User: The target is ribonuclease VapC from Cyanobacteriota: MNTTHPLKEIVVDAGPIIAFFAAKDPDHAQVVKGFQQLQQAKTKIITPTPIIFEVYKWLLQKTTVGVARDALDILLEEFVAIAISRQELLELQEFIRKLPRWQGSLEDATVIATAFRFRCPVWTINYRDFSSFKALEFWIPD

The starting minibinder is: LLIFKFFLKMIRRKTGHDNLEIITYVEDYIHYLVVKDLDTGAIFVVAYDERTGEVEVEEYPNN

Expert: Every structure and outcome here is a computed prediction, not a measurement.

User: What happens on changing binder methionine 10 to arginine and aspartate 39 to glutamate?

Expert: Helical Met10 grazes target Val67 and Asp70; loop residue Asp39 has no steady contact. Predicted affinity falls against the starting design, our reference. No reliable pose emerges to explain why.

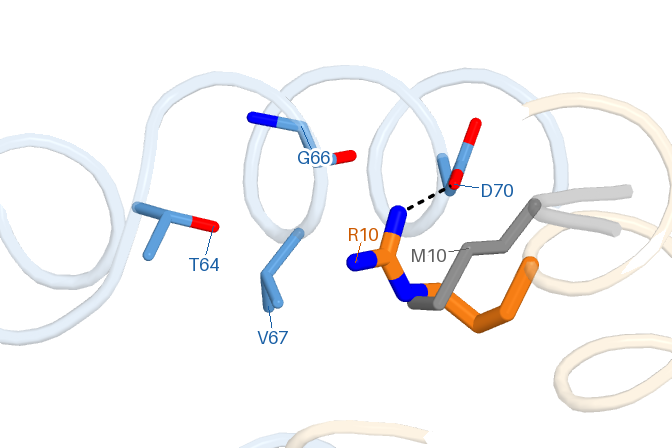
Methionine 10 (gray) to arginine (orange), with target Val67 and Asp70 in blue. In every panel, a dashed line is a polar contact in that particular model; the text counts only contacts that most of the models share.

User: And methionine 10 to arginine with glutamate 27 to lysine?

Expert: Met10 brushes the target, while strand residue Glu27 touches target Ala23 and hydrogen-bonds to His28. This candidate is predicted to bind worse, its placement uncertain.

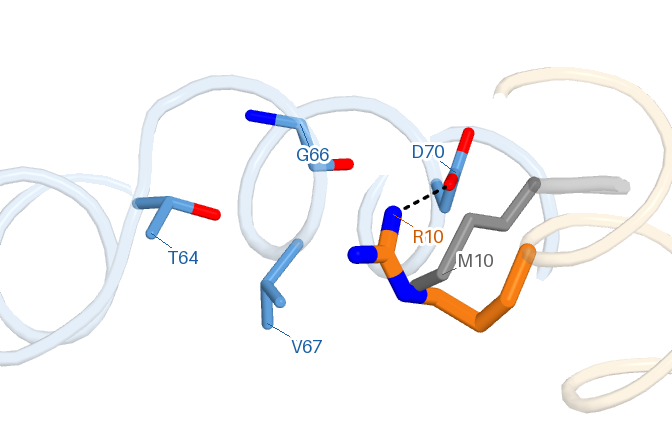
Methionine 10 to arginine, with target Gly66 and Asp70.

User: What about isoleucine 3 to leucine, arginine 13 to lysine and glutamate 50 to lysine?

Expert: Ile3 meets target Phe20, Arg13 salt-bridges to Asp70, and Glu50 hydrogen-bonds to Ala23's backbone. Predicted affinity falls sharply. No pose is dependable, but lysine cannot replace glutamate as a hydrogen-bond acceptor, which may contribute.

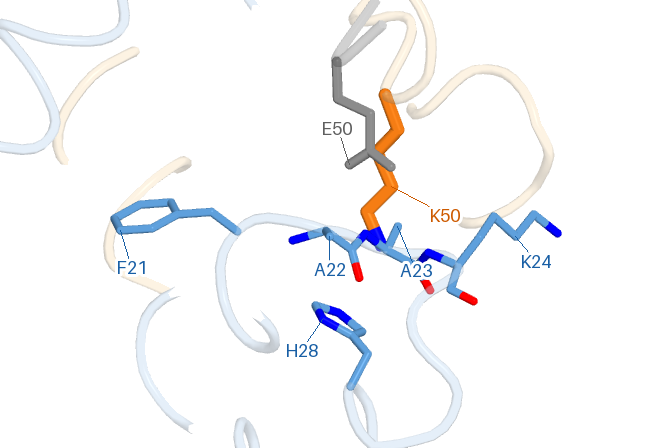
Glutamate 50 to lysine, overlaid on the reference pose, with target Ala23 and Lys24.

User: Phenylalanine 6 to valine, arginine 13 to glutamine and glutamate 27 to aspartate?

Expert: Phe6 nestles among target Phe21, Val67, Asp70 and Ala71; Arg13 pairs with Asp70, and Glu27 with His28. The predicted effect is strongly negative. Placement is uncertain, though losing both ring and positive charge plausibly hurts.

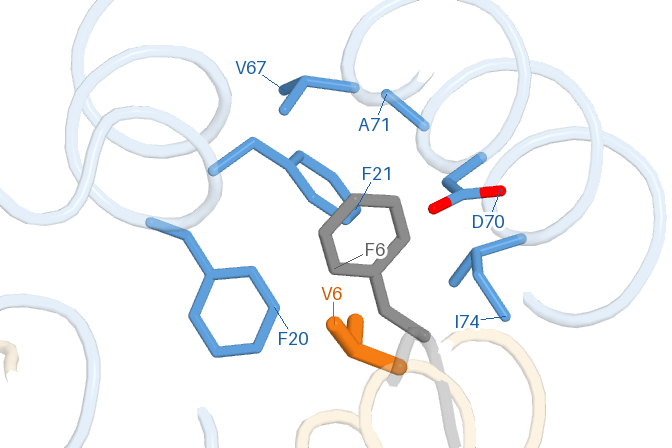
Phenylalanine 6 to valine, with target Phe21 and Ala71.

User: Phenylalanine 7 to arginine with methionine 10 to arginine?

Expert: Helical Phe7 has no steady partner, and Met10 only skims the target. Predicted affinity is lower, with no trustworthy pose to interpret.

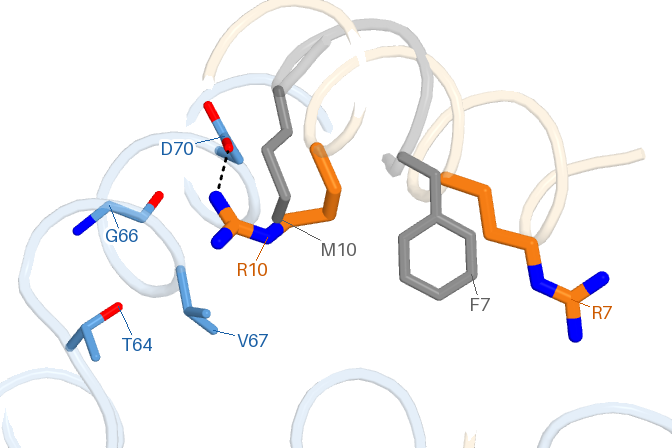
Phenylalanine 7 and methionine 10 to arginine, with target Val67 and Asp70.

User: How about glutamate 27 to leucine, tyrosine 48 to phenylalanine and glutamate 50 to aspartate?

Expert: Glu27 touches target Ala23 and His28, Tyr48 meets Val67, and Glu50 meets Ala22 and Ala23. The set is predicted to be tolerated, leaving the reference unchanged. Leu27 disengages, Phe48 reaches target Ala23, and Asp50 reaches Lys24. Gains and losses across the interface may cancel.

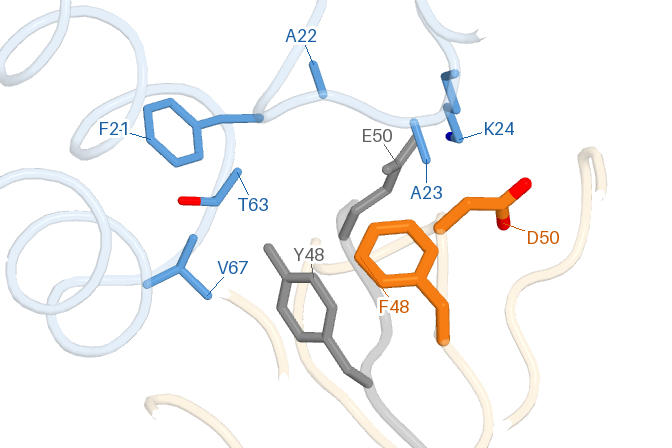
Glutamate 50 to aspartate and tyrosine 48 to phenylalanine, with target Ala23 and Lys24.

User: Methionine 10 to arginine, glutamate 27 to lysine and tyrosine 29 to glycine?

Expert: Met10 grazes target Asp70, Glu27 bonds to His28, and loop residue Tyr29 rests against Lys24. Predicted affinity rises greatly, making this the reference. Arg10 salt-bridges to target Asp70 and hydrogen-bonds to Gly66's backbone, while Lys27 and Gly29 lack steady contacts. The binder shifts, bringing its Ile3 and Tyr48 against target Val32.

The other two edits lost without Gly29, so it makes the difference in this combination, perhaps by freeing the binder to settle differently.

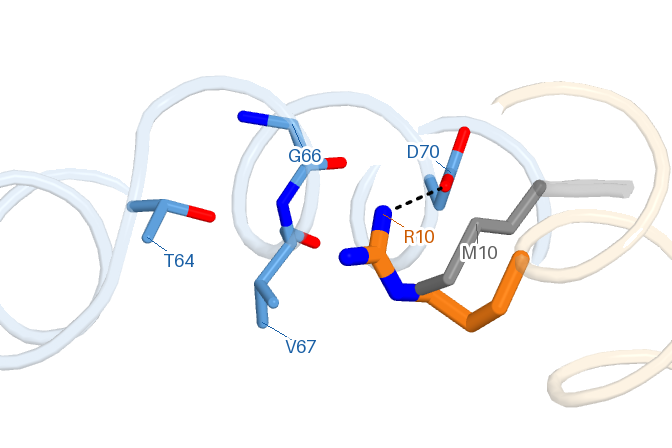
Methionine 10 to arginine, with target Gly66, Val67 and Asp70.

User: Phenylalanine 7 to arginine with aspartate 39 to glutamate?

Expert: Neither holds a steady target contact. The candidate is predicted to bind better and becomes the reference. Arg7 merely brushes target Ala23 and Glu39 stays unengaged, so contacts explain little. Both edits appeared in earlier losing candidates, suggesting that context matters.

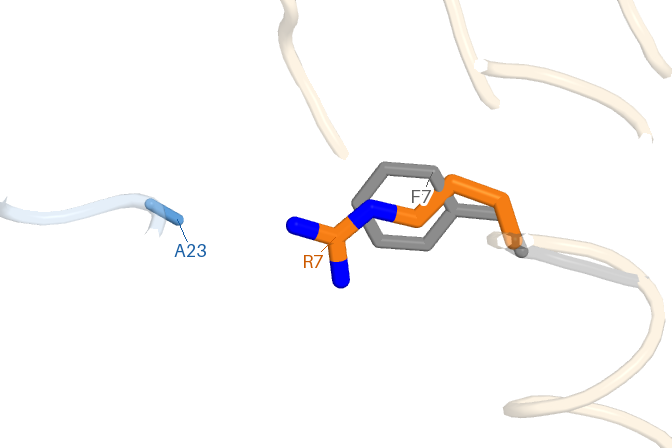
Phenylalanine 7 to arginine, with target Ala23.

User: Leucine 1 to tyrosine, isoleucine 3 to leucine and arginine 7 to methionine?

Expert: Leu1 touches target Gln36, Ile3 spans Phe20 and Val32, and Arg7 skims Ala23. The predicted effect is negative. Tyr1 adds a hydrogen bond to target Gln36, but Leu3 loses Val32 and Met7 disengages. Isoleucine's branching may fit better.

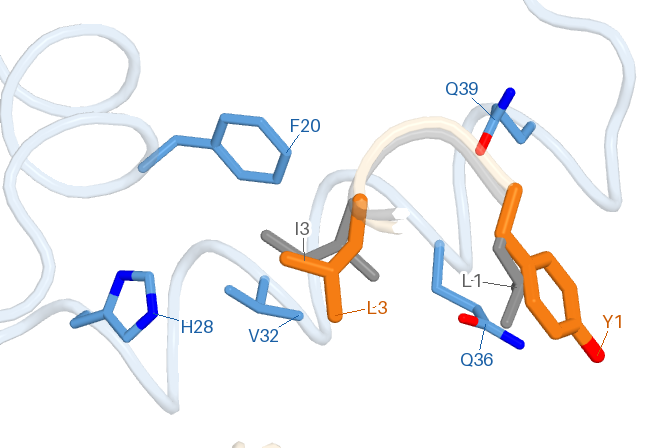
Isoleucine 3 to leucine and leucine 1 to tyrosine, with target Phe20, Val32 and Gln36.

User: What of leucine 2 to glutamine, arginine 10 to proline and tyrosine 48 to arginine?

Expert: Leu2 lies among target Phe20, Phe35 and Ile74, Arg10 pairs with Asp70, and Tyr48 covers Val32 and Gln36. Predicted affinity is far lower. No clear pose results; polar replacements probably suit these greasy surfaces poorly, and proline may disrupt the helix.

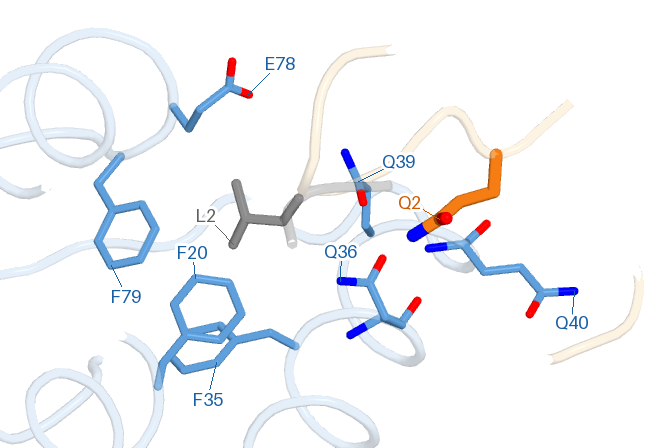
Leucine 2 to glutamine, overlaid on the reference pose, with target Phe20 and Phe35.

User: Tyrosine 48 to phenylalanine, arginine 51 to glutamate and glycine 53 to serine?

Expert: Tyr48 meets target Val32 and Gln36, Arg51's backbone hydrogen-bonds to Lys33, and Gly53 grazes that same helix. This is predicted to bind much worse. Phe48 keeps its partners, Glu51 loses the bond, and Ser53 presses against target Ala29 and Lys33, possibly crowding a close approach.

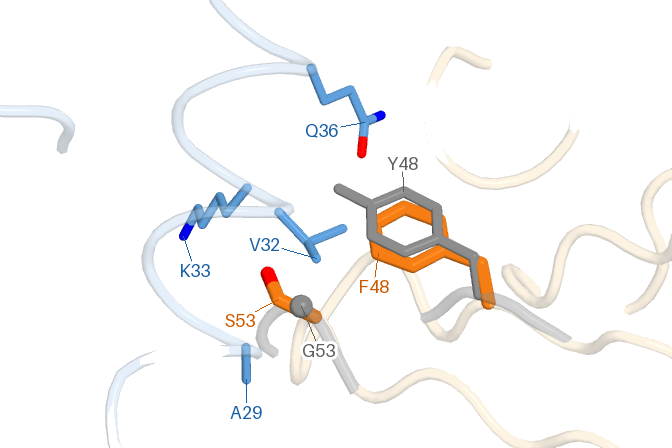
Tyrosine 48 to phenylalanine and glycine 53 to serine, with target Val32 and Lys33.

User: Arginine 13 to phenylalanine with lysine 27 to glutamate?

Expert: Arg13 contacts target Gly66 and Asp70; Lys27 has no steady partner. Predicted affinity falls steeply. Neither replacement engages. The lost Asp70 salt bridge may outweigh a new one between binder Lys9 and target Asp73.

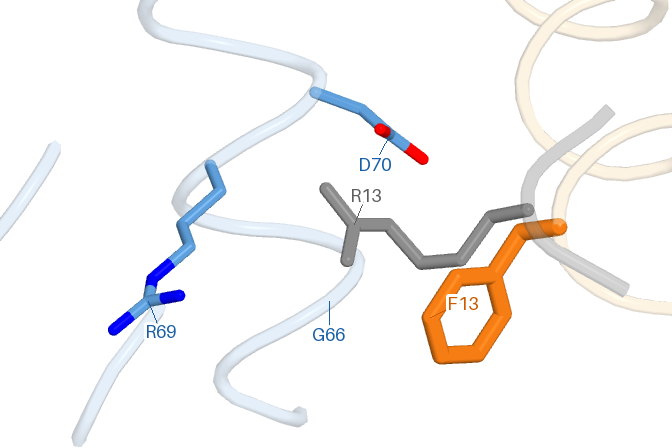
Arginine 13 to phenylalanine, with target Gly66 and Asp70.

User: Isoleucine 3 to tyrosine, lysine 9 to glutamate and arginine 13 to tyrosine?

Expert: Ile3 touches target Phe20 and Val32, while Lys9 bridges to Glu77 and Arg13 to Asp70. The combination is predicted to be very damaging. Tyr3 adds target His28, but both bridges vanish and Glu9 faces target Asp70, Asp73 and Glu77, which likely repel it.

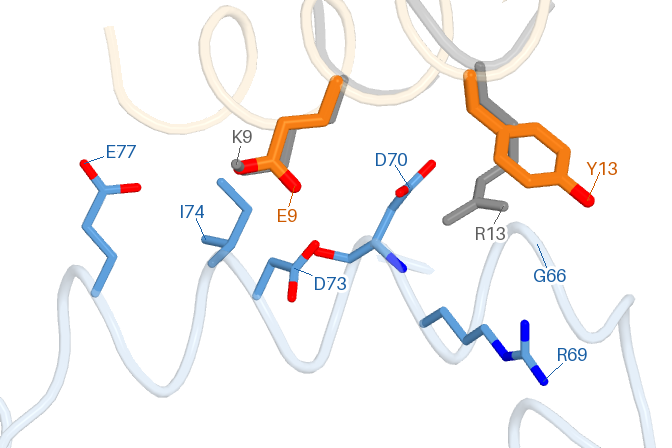
Lysine 9 to glutamate and arginine 13 to tyrosine, with target Asp70, Asp73 and Glu77.

User: And arginine 13 to lysine, glutamate 50 to aspartate and glutamate 54 to proline?

Expert: Arg13 pairs with target Asp70, Glu50 brushes Lys33, and Glu54 brushes Ala29. Predicted affinity is much lower, although Lys13 keeps the salt bridge. Pro54 meets target Ala29 and Val32 while binder Val55 loses Val32, so proline may distort that strand.

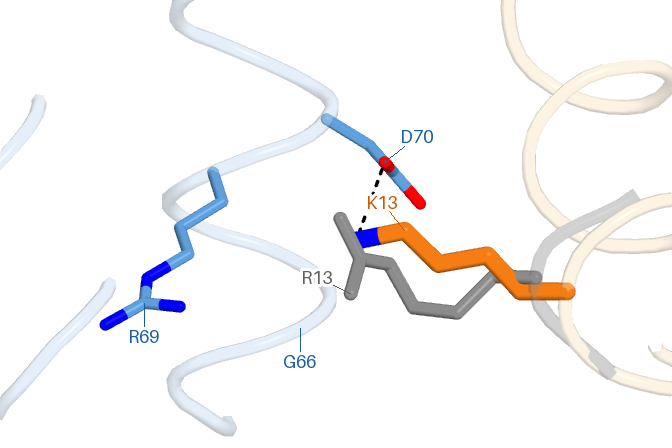
Arginine 13 to lysine, with target Asp70.

User: Lysine 5 to arginine, phenylalanine 6 to asparagine and threonine 52 to tryptophan?

Expert: Lys5 bridges to target Glu78, Phe6 sits against Phe21, Ala71 and Ile74, and Thr52 skims Ala29 and Lys33. The predicted effect is severely negative. Without a reliable pose, lost aromatic packing is only a plausible cause.

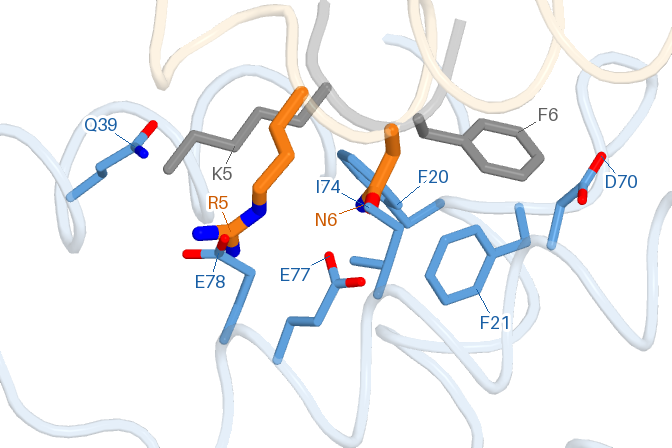
Phenylalanine 6 to asparagine and lysine 5 to arginine, overlaid on the reference pose, with target Phe21 and Glu78.

User: Leucine 2 to aspartate, isoleucine 3 to proline and lysine 9 to glycine?

Expert: Leu2 and Ile3 cover target Phe20, and Lys9 pairs with Glu77. Predicted affinity falls heavily. Placement is unresolved, but burying a charge is probably costly, and proline and glycine can destabilize helices.

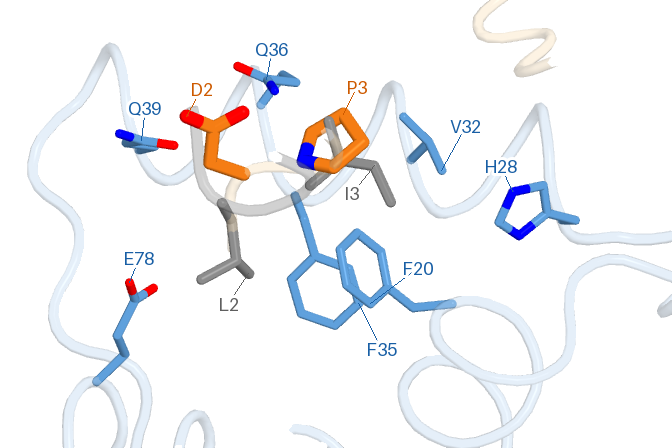
Leucine 2 to aspartate and isoleucine 3 to proline, with target Phe20 and Phe35.

User: Leucine 1 to histidine with lysine 9 to tyrosine?

Expert: Leu1 touches target Gln36; Lys9 lies along Asp70, Asp73 and Ile74, bridging to Glu77. The pair is predicted to be highly damaging. His1 keeps its partner, and Tyr9 hydrogen-bonds to target Glu77, which now bridges to binder Lys5. This acidic patch seemingly prefers a positive charge at position 9.

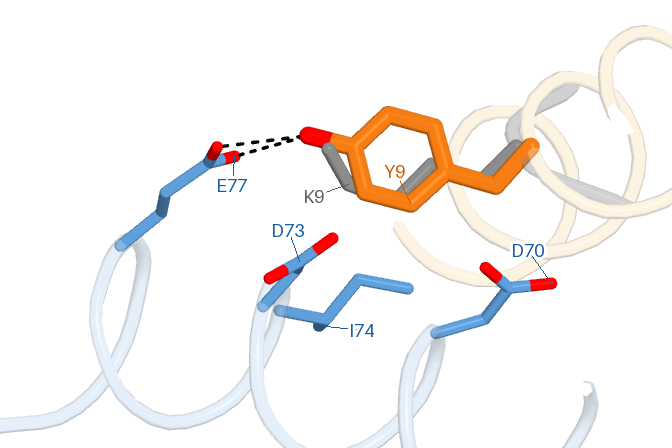
Lysine 9 to tyrosine, with target Asp73 and Glu77.

User: Which design leads overall?

Expert: The current reference, predicted to bind far better than the start, carries forward Arg7, Arg10, Lys27, Gly29 and Glu39: LLIFKFRLKRIRRKTGHDNLEIITYVKDGIHYLVVKDLETGAIFVVAYDERTGEVEVEEYPNN

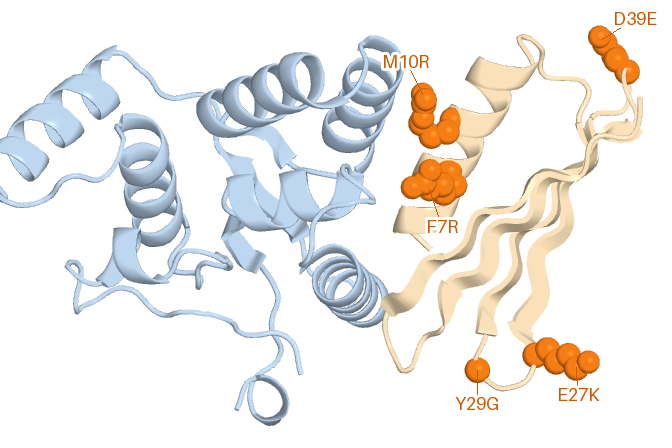
The final complex, target pale blue and binder pale orange, with side chains changed from the start as orange spheres.

User: What does this target want from a binder?

Expert: The predictions favor a helix with hydrophobic Leu2, Ile3 and Phe6 against the target's patch of Phe20, Phe21, Val32, Phe35 and Ile74. Alongside, positive Lys5, Lys9, Arg10 and Arg13 pair with target Glu78, Glu77 and Asp70. Binder Tyr48 and Val55 add packing against target Val32, Arg51's backbone bonds to target Lys33, and glycine is favored at binder position 29 alongside Arg10 and Lys27.

Because edits came in groups, individual preferences remain inferences. The predictions argue against polar replacements at binder positions 2 and 6, losing positive charge at 9 or 13, and proline in the contacting helix or strand.